# Reshaping a nanobody against a helix-turn-helix protein

Our target is a helix-turn-helix protein from Bacillota: MQTEFPERYITLGLKIAYYRKKAGMTQEVLAERIGKSVNFVGQVEGTGTVRGVSLETLFKIAQVLKIPPSKLLEDD

Our starting binder is a nanobody of 116 residues: QLQLVESGGGLVQAGGSLRLSCTASGSSDFMGWFRQGPGKEREFVAVINTGDGSAYYVDSVKGRFTISRDNAKNTLYLQMNSLKSEDTAVYYCAARSLLRVRYRYWGKGTRVTVSS

Structure prediction before any mutation:
């Protein structure tokens, strides 16, 4: 994916991975609960790839992880 | 407070290679390289996750540049092969924590000039 903001997508993925692990959830379980493939979750979370995430999917992720969406997007 | 010192810049002919180094005074979760060409804004080049070694590159350098880290020496490298005139820039080493968006720590930069 081409983007002007690769670092923002990388950071988003790392935050998703962080909160997913805190919730005791595997990538497979998260994918199932948000209606996406395990490959999608892996591409979103990994540093080596930049995968786009729709707002709808972002809200679903936050809901499943039981965090406000702001935790995934907050700046420093 | 993390200190970053770049070295290895210089003049090189197009098609040549150059290896940049960045020595860090401590550890960080993410380290990367940025560059600023003449009259341009600073742009992202590559980043490495120091925990698992995975890396991401901007498309214009993919396949030509390799980011790596020597954990024992707290040193970040950028191997630059098949250099083009477009790669002429001041290259900056930068570091950030895993969950922060901004790179908080920056080196002074090292100049790379690619001549035709």
């Amino acid at each position: 994916m081409q983007t002007e903001f690769p670092e923002r997508y990388i950071t988003l993925g790392l935050k998703i991975a962080y909160y997913r692990k805190k919730a005791g959830m595997t990538q497979e379980v998260l994918a199932e609960r948000i209606g996406k493939s395990v490959n999608f979750v892996g591409q979103v979370e990994g540093t080596g790839t930049v995968r786009g995430v729709s707002l709808e999917t972002l809200f679903k992720i936050a809901q499943v992880l039981k965090i406000p969406p702001s935790k995934l997007l907050e700046d420093d | 407070q993390l200190q970053l010192v770049e070295s290895g810049g210089g003049l090189v002919q197009a098609g040549g290679s150059l290896r940049l180094s960045c020595t860090a005074s401590g550890s960080s979760d993410f380290m990367g390289w940025f560059r600023q060409g003449p009259g341009k804004e600073r742009e992202f080049v590559a980043v490495i996750n120091t925990g698992d070694g995975s890396a991401y590159y901007v498309d214009s350098v993919k396949g030509r540049f390799t980011i790596s880290r020597d954990n024992a020496k707290n040193t970040l490298y950028l191997q630059m092969n098949s250099l083009k005139s477009e790669d002429t820039a001041v290259y900056y080493c930068a570091a950030r924590s895993l969950l922060r968006v901004r790179y908080r720590y920056w080196g002074k930069g090292t100049r790379v000039t690619v001549s035709s």

The site centers on a helical stretch of the target, where P6, I10, L14 and Y18 offer nonpolar surface among the polar E7, T11 and K15. Nearby lie the target's loop around T47 and its acidic tail, ending at D76. Numbering runs sequentially along each chain, without an antibody scheme.

All structures here are models, and every effect on binding is computed from them rather than measured. Each round makes substitutions in the working design, the best so far, and is compared with it.

## Round 1: L99G and Y103F

We begin with L99G and Y103F, which together are predicted to weaken binding greatly. Originally, the binder's L99 rests against target K15 and Y18, while its Y103 contacts and hydrogen-bonds to target E7. Glycine removes a side chain and phenylalanine a hydroxyl, and the variant has no reliable placement on the target. Either loss could be responsible.

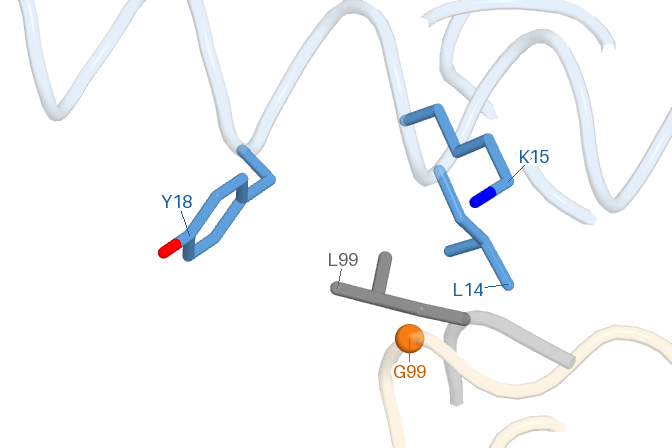
L99G beside target L14, K15 and Y18, with the old side chain in gray, the new residue in orange and the target's residues in blue. The close-ups each come from a single predicted structure, whose polar contacts are dashed; some don't hold up in repeat predictions, and the text doesn't count them.

## Round 2: Y56S and L99H

Pairing Y56S with L99H gives a much poorer predicted binder. The binder's Y56 ordinarily covers target P6, I10, T49 and V50. Serine is probably too small for that patch, and histidine may suit target K15 and Y18 less well than leucine does. With no dependable model of the complex, we cannot see what replaces the old contacts.

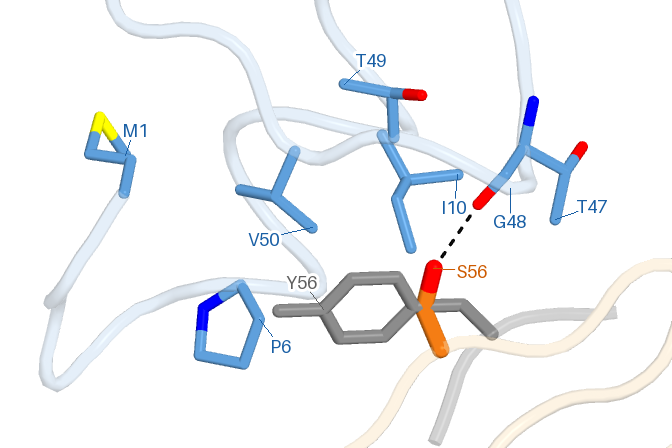
Y56S with target residues including P6, I10, T49 and V50.

## Round 3: S54E and R100E

Next come S54E and R100E, and the variant ranks far lower. Beforehand, binder S54 grazes target T47, and binder R100 lies against target D76. Afterward, the binding arrangement is uncertain. Turning a positive charge negative beside the acidic tail plausibly causes repulsion, although S54E may contribute too.

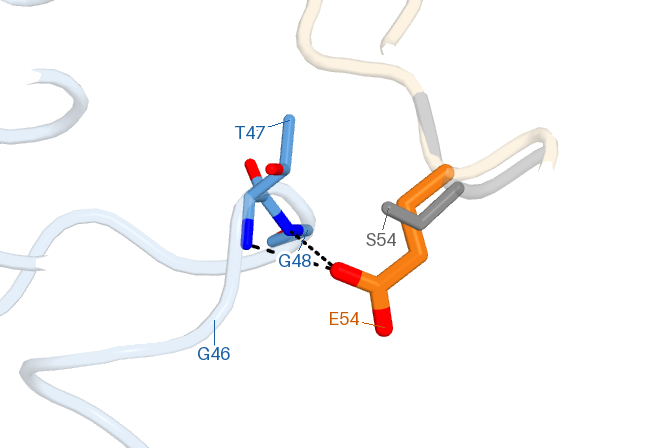
S54E near target G46, T47 and G48.

## Round 4: A55T

On its own, A55T leaves predicted binding essentially unchanged. Like alanine, threonine only brushes target T47 and G48, suggesting that this edge position adds little. Binder L99 gains contact with target L14 without evident benefit, so we keep the starting sequence.

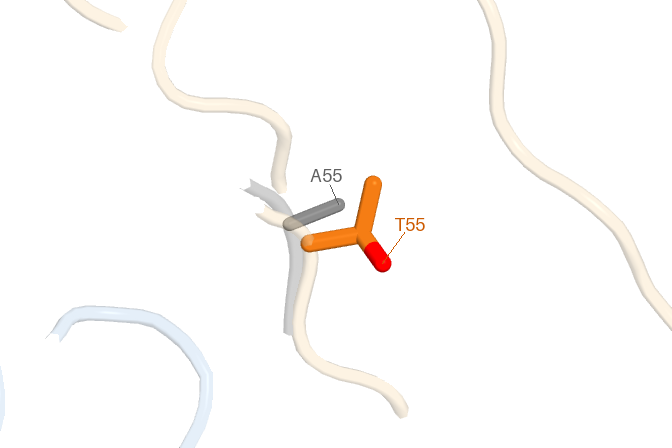
A55T, with no target residue near enough to be drawn.

## Round 5: L98M and R100N

Together, L98M and R100N are predicted to strengthen binding. Methionine keeps leucine's contact with target L14. Where arginine leaned on target D76, asparagine only skims that residue and T11, and binder V101 and R102 lose their backbone hydrogen bonds to D76.

In exchange, binder R96 forms a salt bridge with target E7, binder V101 also reaches E7, and binder L99 meets target L14. These gains on the helix may outweigh the losses at the tail, though we cannot credit either substitution alone. Both enter the working design.

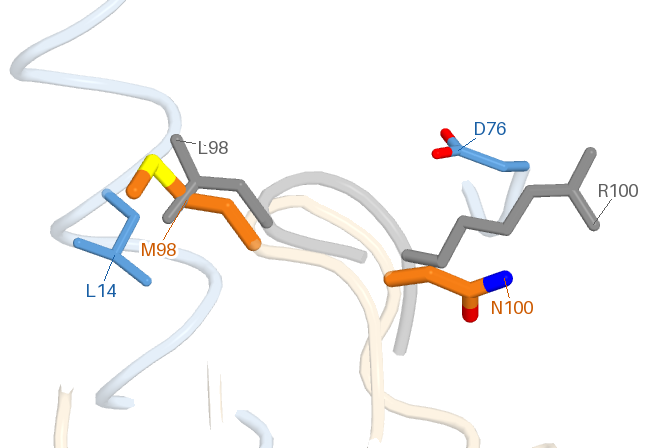
R100N and L98M with target L14 and D76.

## Round 6: Y56H

The single substitution Y56H is predicted to impair binding severely. In the working design, tyrosine lies across target P6, I10 and V50; with histidine, no trustworthy complex emerges. Its smaller, more polar ring probably covers this hydrophobic patch poorly.

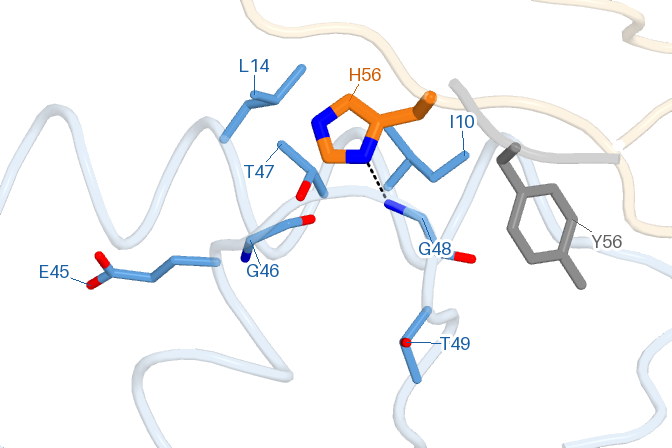
Y56H with target I10, L14 and residues E45 through T49.

## Round 7: Y56L

At the same position, Y56L also ranks far lower. Leucine is chemically compatible with tyrosine's partners, target P6, I10 and V50, yet the binder again cannot be placed with confidence. Hydrophobicity alone seems insufficient: tyrosine's reach, flat shape or hydroxyl may matter. Y56 stays.

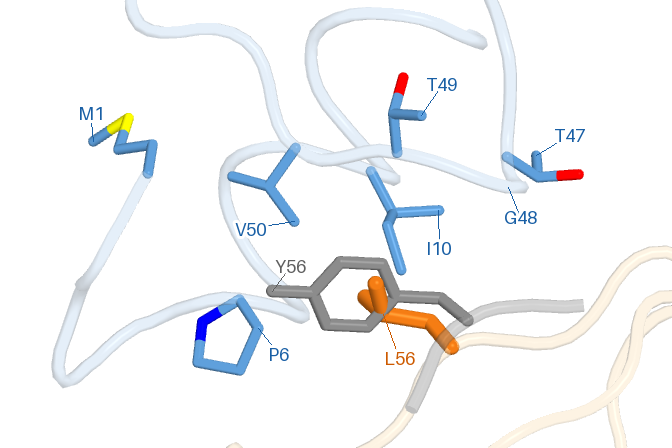
Y56L among target residues including P6, I10 and V50.

## Round 8: F30L and L99Y

With F30L and L99Y, we get a much better predicted binder. Binder F30 touched target I10, L14 and T47, whereas leucine retains only L14. Binder Y99 preserves the contacts with target L14, K15 and Y18 and extends to D76, with a hydrogen bond between their backbones. Alongside it, binder N100 settles against target D75, and the backbone of binder V101 hydrogen-bonds to that aspartate.

The larger ring may help this binder loop hold helix and tail at once, but its effect is not separated from that of F30L. We carry both forward.

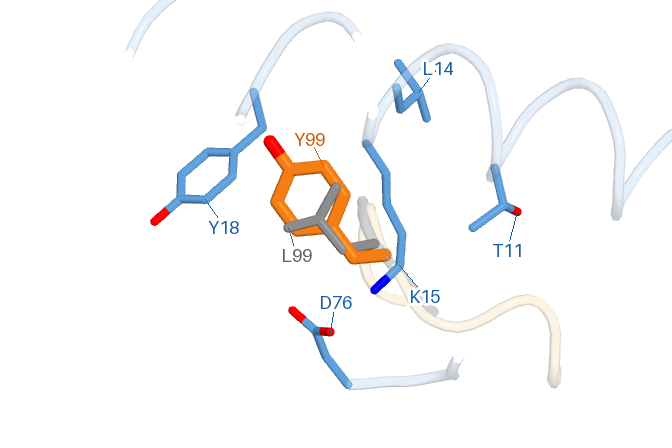
L99Y with target T11, L14, K15, Y18 and D76.

## Round 9: L30V and V47R

Combining L30V with V47R is predicted to weaken binding sharply. Binder L30 sits against target L14, while binder V47 lightly touches target E7, I10 and T47. The variant yields no credible docking. A long, charged arginine may crowd the interface, or the shorter valine at position 30 may fail to reach its partner.

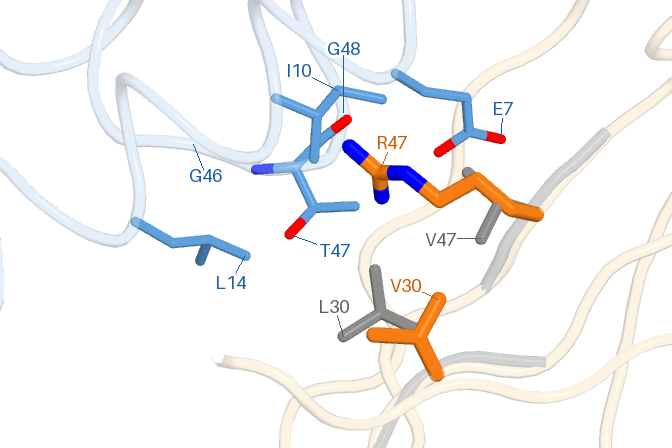
V47R and L30V, with the variant laid onto the earlier design's pose, near target E7, I10, L14 and T47.

## Round 10: Y56F and V101L

Now take Y56F and V101L: the pair ranks far lower. Phenylalanine keeps tyrosine's contacts with target P6, I10 and V50. Leucine keeps valine's with target E7 and R8 and touches D75, but the backbone hydrogen bond to D75 disappears. Binder Y99 also loses its backbone bond to target D76, and binder N100 its contact with D75.

The loosened tail is a plausible cause, although we cannot assume that removing the Y56 hydroxyl is harmless.

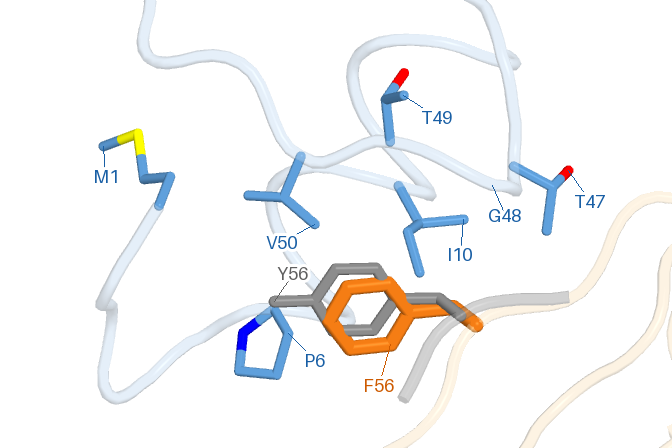
Y56F with target residues including P6, I10 and V50.

## Round 11: N49H and N100H

Introducing N49H and N100H makes a far poorer predicted binder. At binder position 49, histidine still touches target T47 but lacks asparagine's hydrogen bond to it. Binder N100 contacted target D75 and bonded to the D76 backbone; H100 instead rests against D76 and hydrogen-bonds to it.

Meanwhile, binder Y99 loses target L14, K15 and its backbone bond with D76. A bulkier neighbor may be displacing the tyrosine, adding to the loss at position 49.

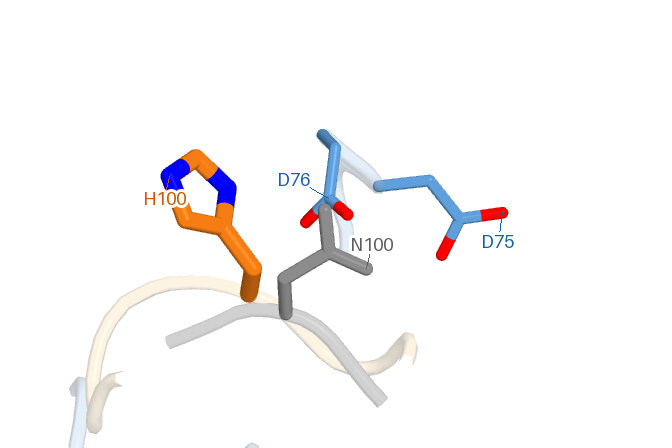
N100H beside target D75 and D76.

## Round 12: M98N

M98N alone is predicted to improve binding. Both methionine and asparagine lie against target L14, so the contacts do not explain why the smaller, polar side chain does better. N98 joins the working design.

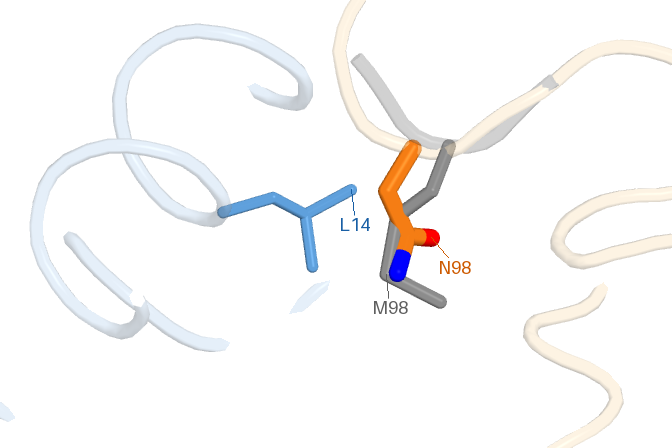
M98N next to target L14.

## Round 13: N98Q and V101Q

With N98Q and V101Q, the design ranks much lower. Binder Q98 stays on target L14 and adds a hydrogen bond to its backbone. Binder Q101, however, gives up valine's contacts with target E7 and R8 and the backbone bond to D75, merely grazing D76. Binder Y99 loses its hold on target L14 and D76, backbone bond included. The new hydrogen bond apparently cannot compensate for disruption across the loop.

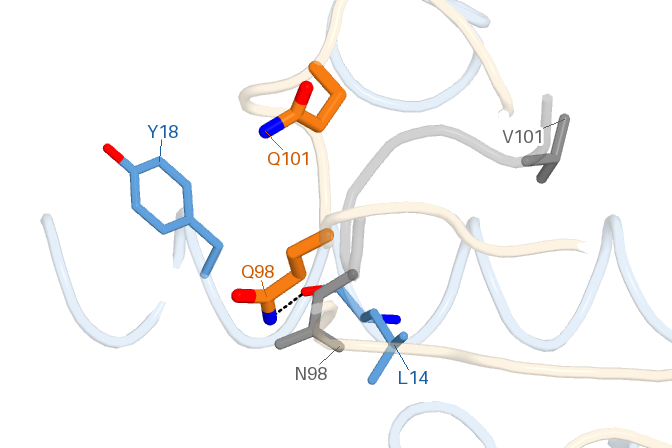
V101Q and N98Q, with the old binder laid onto the new pose, near target L14 and Y18.

## Round 14: N98R and N100D

The charged pair N98R and N100D is predicted to weaken binding. Arginine maintains the contact with target L14. Binder N100 touched target D75 and hydrogen-bonded to the D76 backbone, whereas aspartate puts a negative charge close to D75. Since asparagine and aspartate have similar shapes, repulsion is a reasonable explanation, though N98R may share the blame.

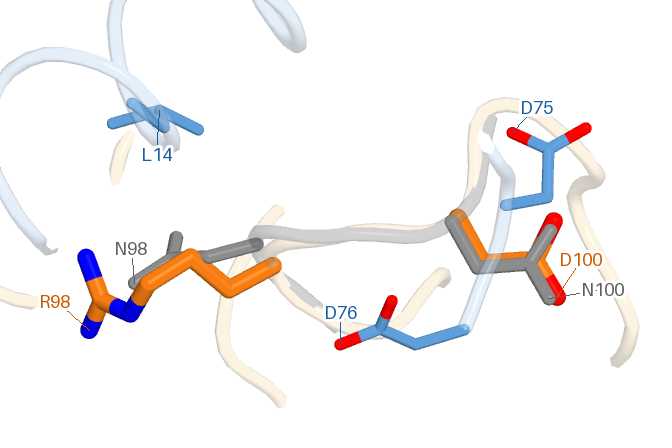
N100D and N98R with target L14, D75 and D76.

## Round 15: R96H and V101T

R96H with V101T is predicted to impair binding greatly. Binder R96 supplied a salt bridge to target E7 and a hydrogen bond to T11; histidine instead touches target L14. Threonine abandons valine's target partners, E7, R8 and D75, and only brushes K15 and Y18.

The whole binder shifts. Its L30 and F34 gain contact with target I10 and E7 respectively, but its N98 and Y99 leave target L14, and Y99 also leaves K15. Binder R102 approaches the likewise positive target K71. The replaced residues may together help set the binder's orientation.

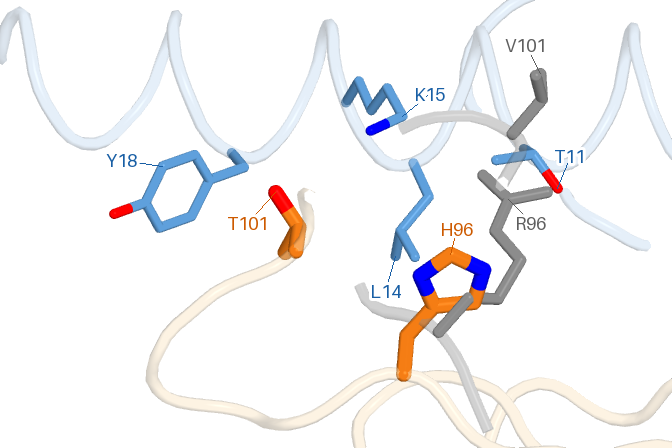
V101T and R96H, with the old binder laid onto the new pose, near target T11, L14, K15 and Y18.

## Round 16: L30W and V47I

The variant carrying L30W and V47I ranks far lower. Previously, binder L30 met target L14, and binder V47 sat just within reach of target E7, I10 and T47. With both side chains enlarged, no convincing bound arrangement appears. Crowding, particularly by tryptophan, is one possible reason.

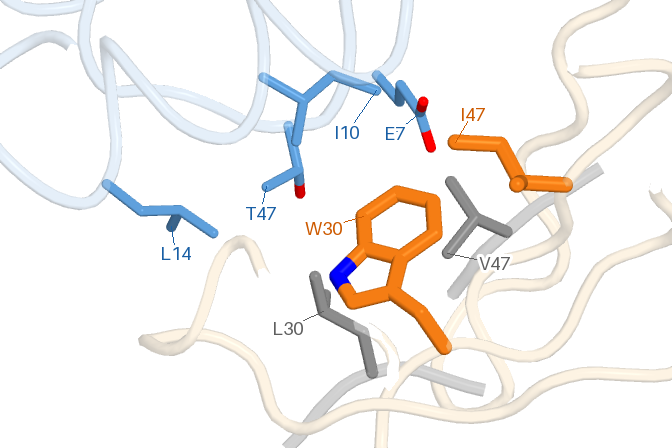
L30W and V47I with target E7, I10, L14 and T47.

## What this target wants from a binder

The best design overall comes from round 12. It carries F30L, L98N, L99Y and R100N relative to the start, and is a far better predicted binder with a confidently modelled interface.

Its sequence is: QLQLVESGGGLVQAGGSLRLSCTASGSSDLMGWFRQGPGKEREFVAVINTGDGSAYYVDSVKGRFTISRDNAKNTLYLQMNSLKSEDTAVYYCAARSNYNVRYRYWGKGTRVTVSS

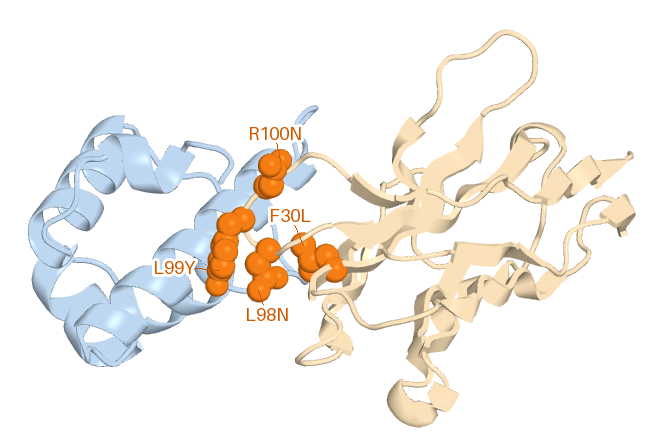
The final complex, with the target pale blue, the binder pale orange and the side chains that differ from the start as orange spheres.

The predictions favor a binder that holds the target's helix and acidic tail together. On the nonpolar surface, they favor tyrosine at binder position 56, over target P6, I10 and V50, and at position 99, spanning target L14, K15, Y18 and D76. Leucine at binder position 30 and asparagine at 98 complete the contact around target L14.

Around target E7, the favored binder residues are R96 for a salt bridge, Y103 for a hydrogen bond, and F44 and V101 for close packing. At the tail, the models prefer a neutral asparagine at binder position 100, flanked by backbone hydrogen bonds from Y99 and V101. Binder N49 adds a hydrogen bond to target T47.

The clearest thing to avoid is replacing binder Y56 with histidine or leucine. Paired substitutions argue more tentatively against an acid at position 100, losing R96, V101 or N49, glycine or histidine at 99, and added bulk at 47 alongside a resized L30. Throughout, the predictions favor judging a new contact by what happens to the interface around it.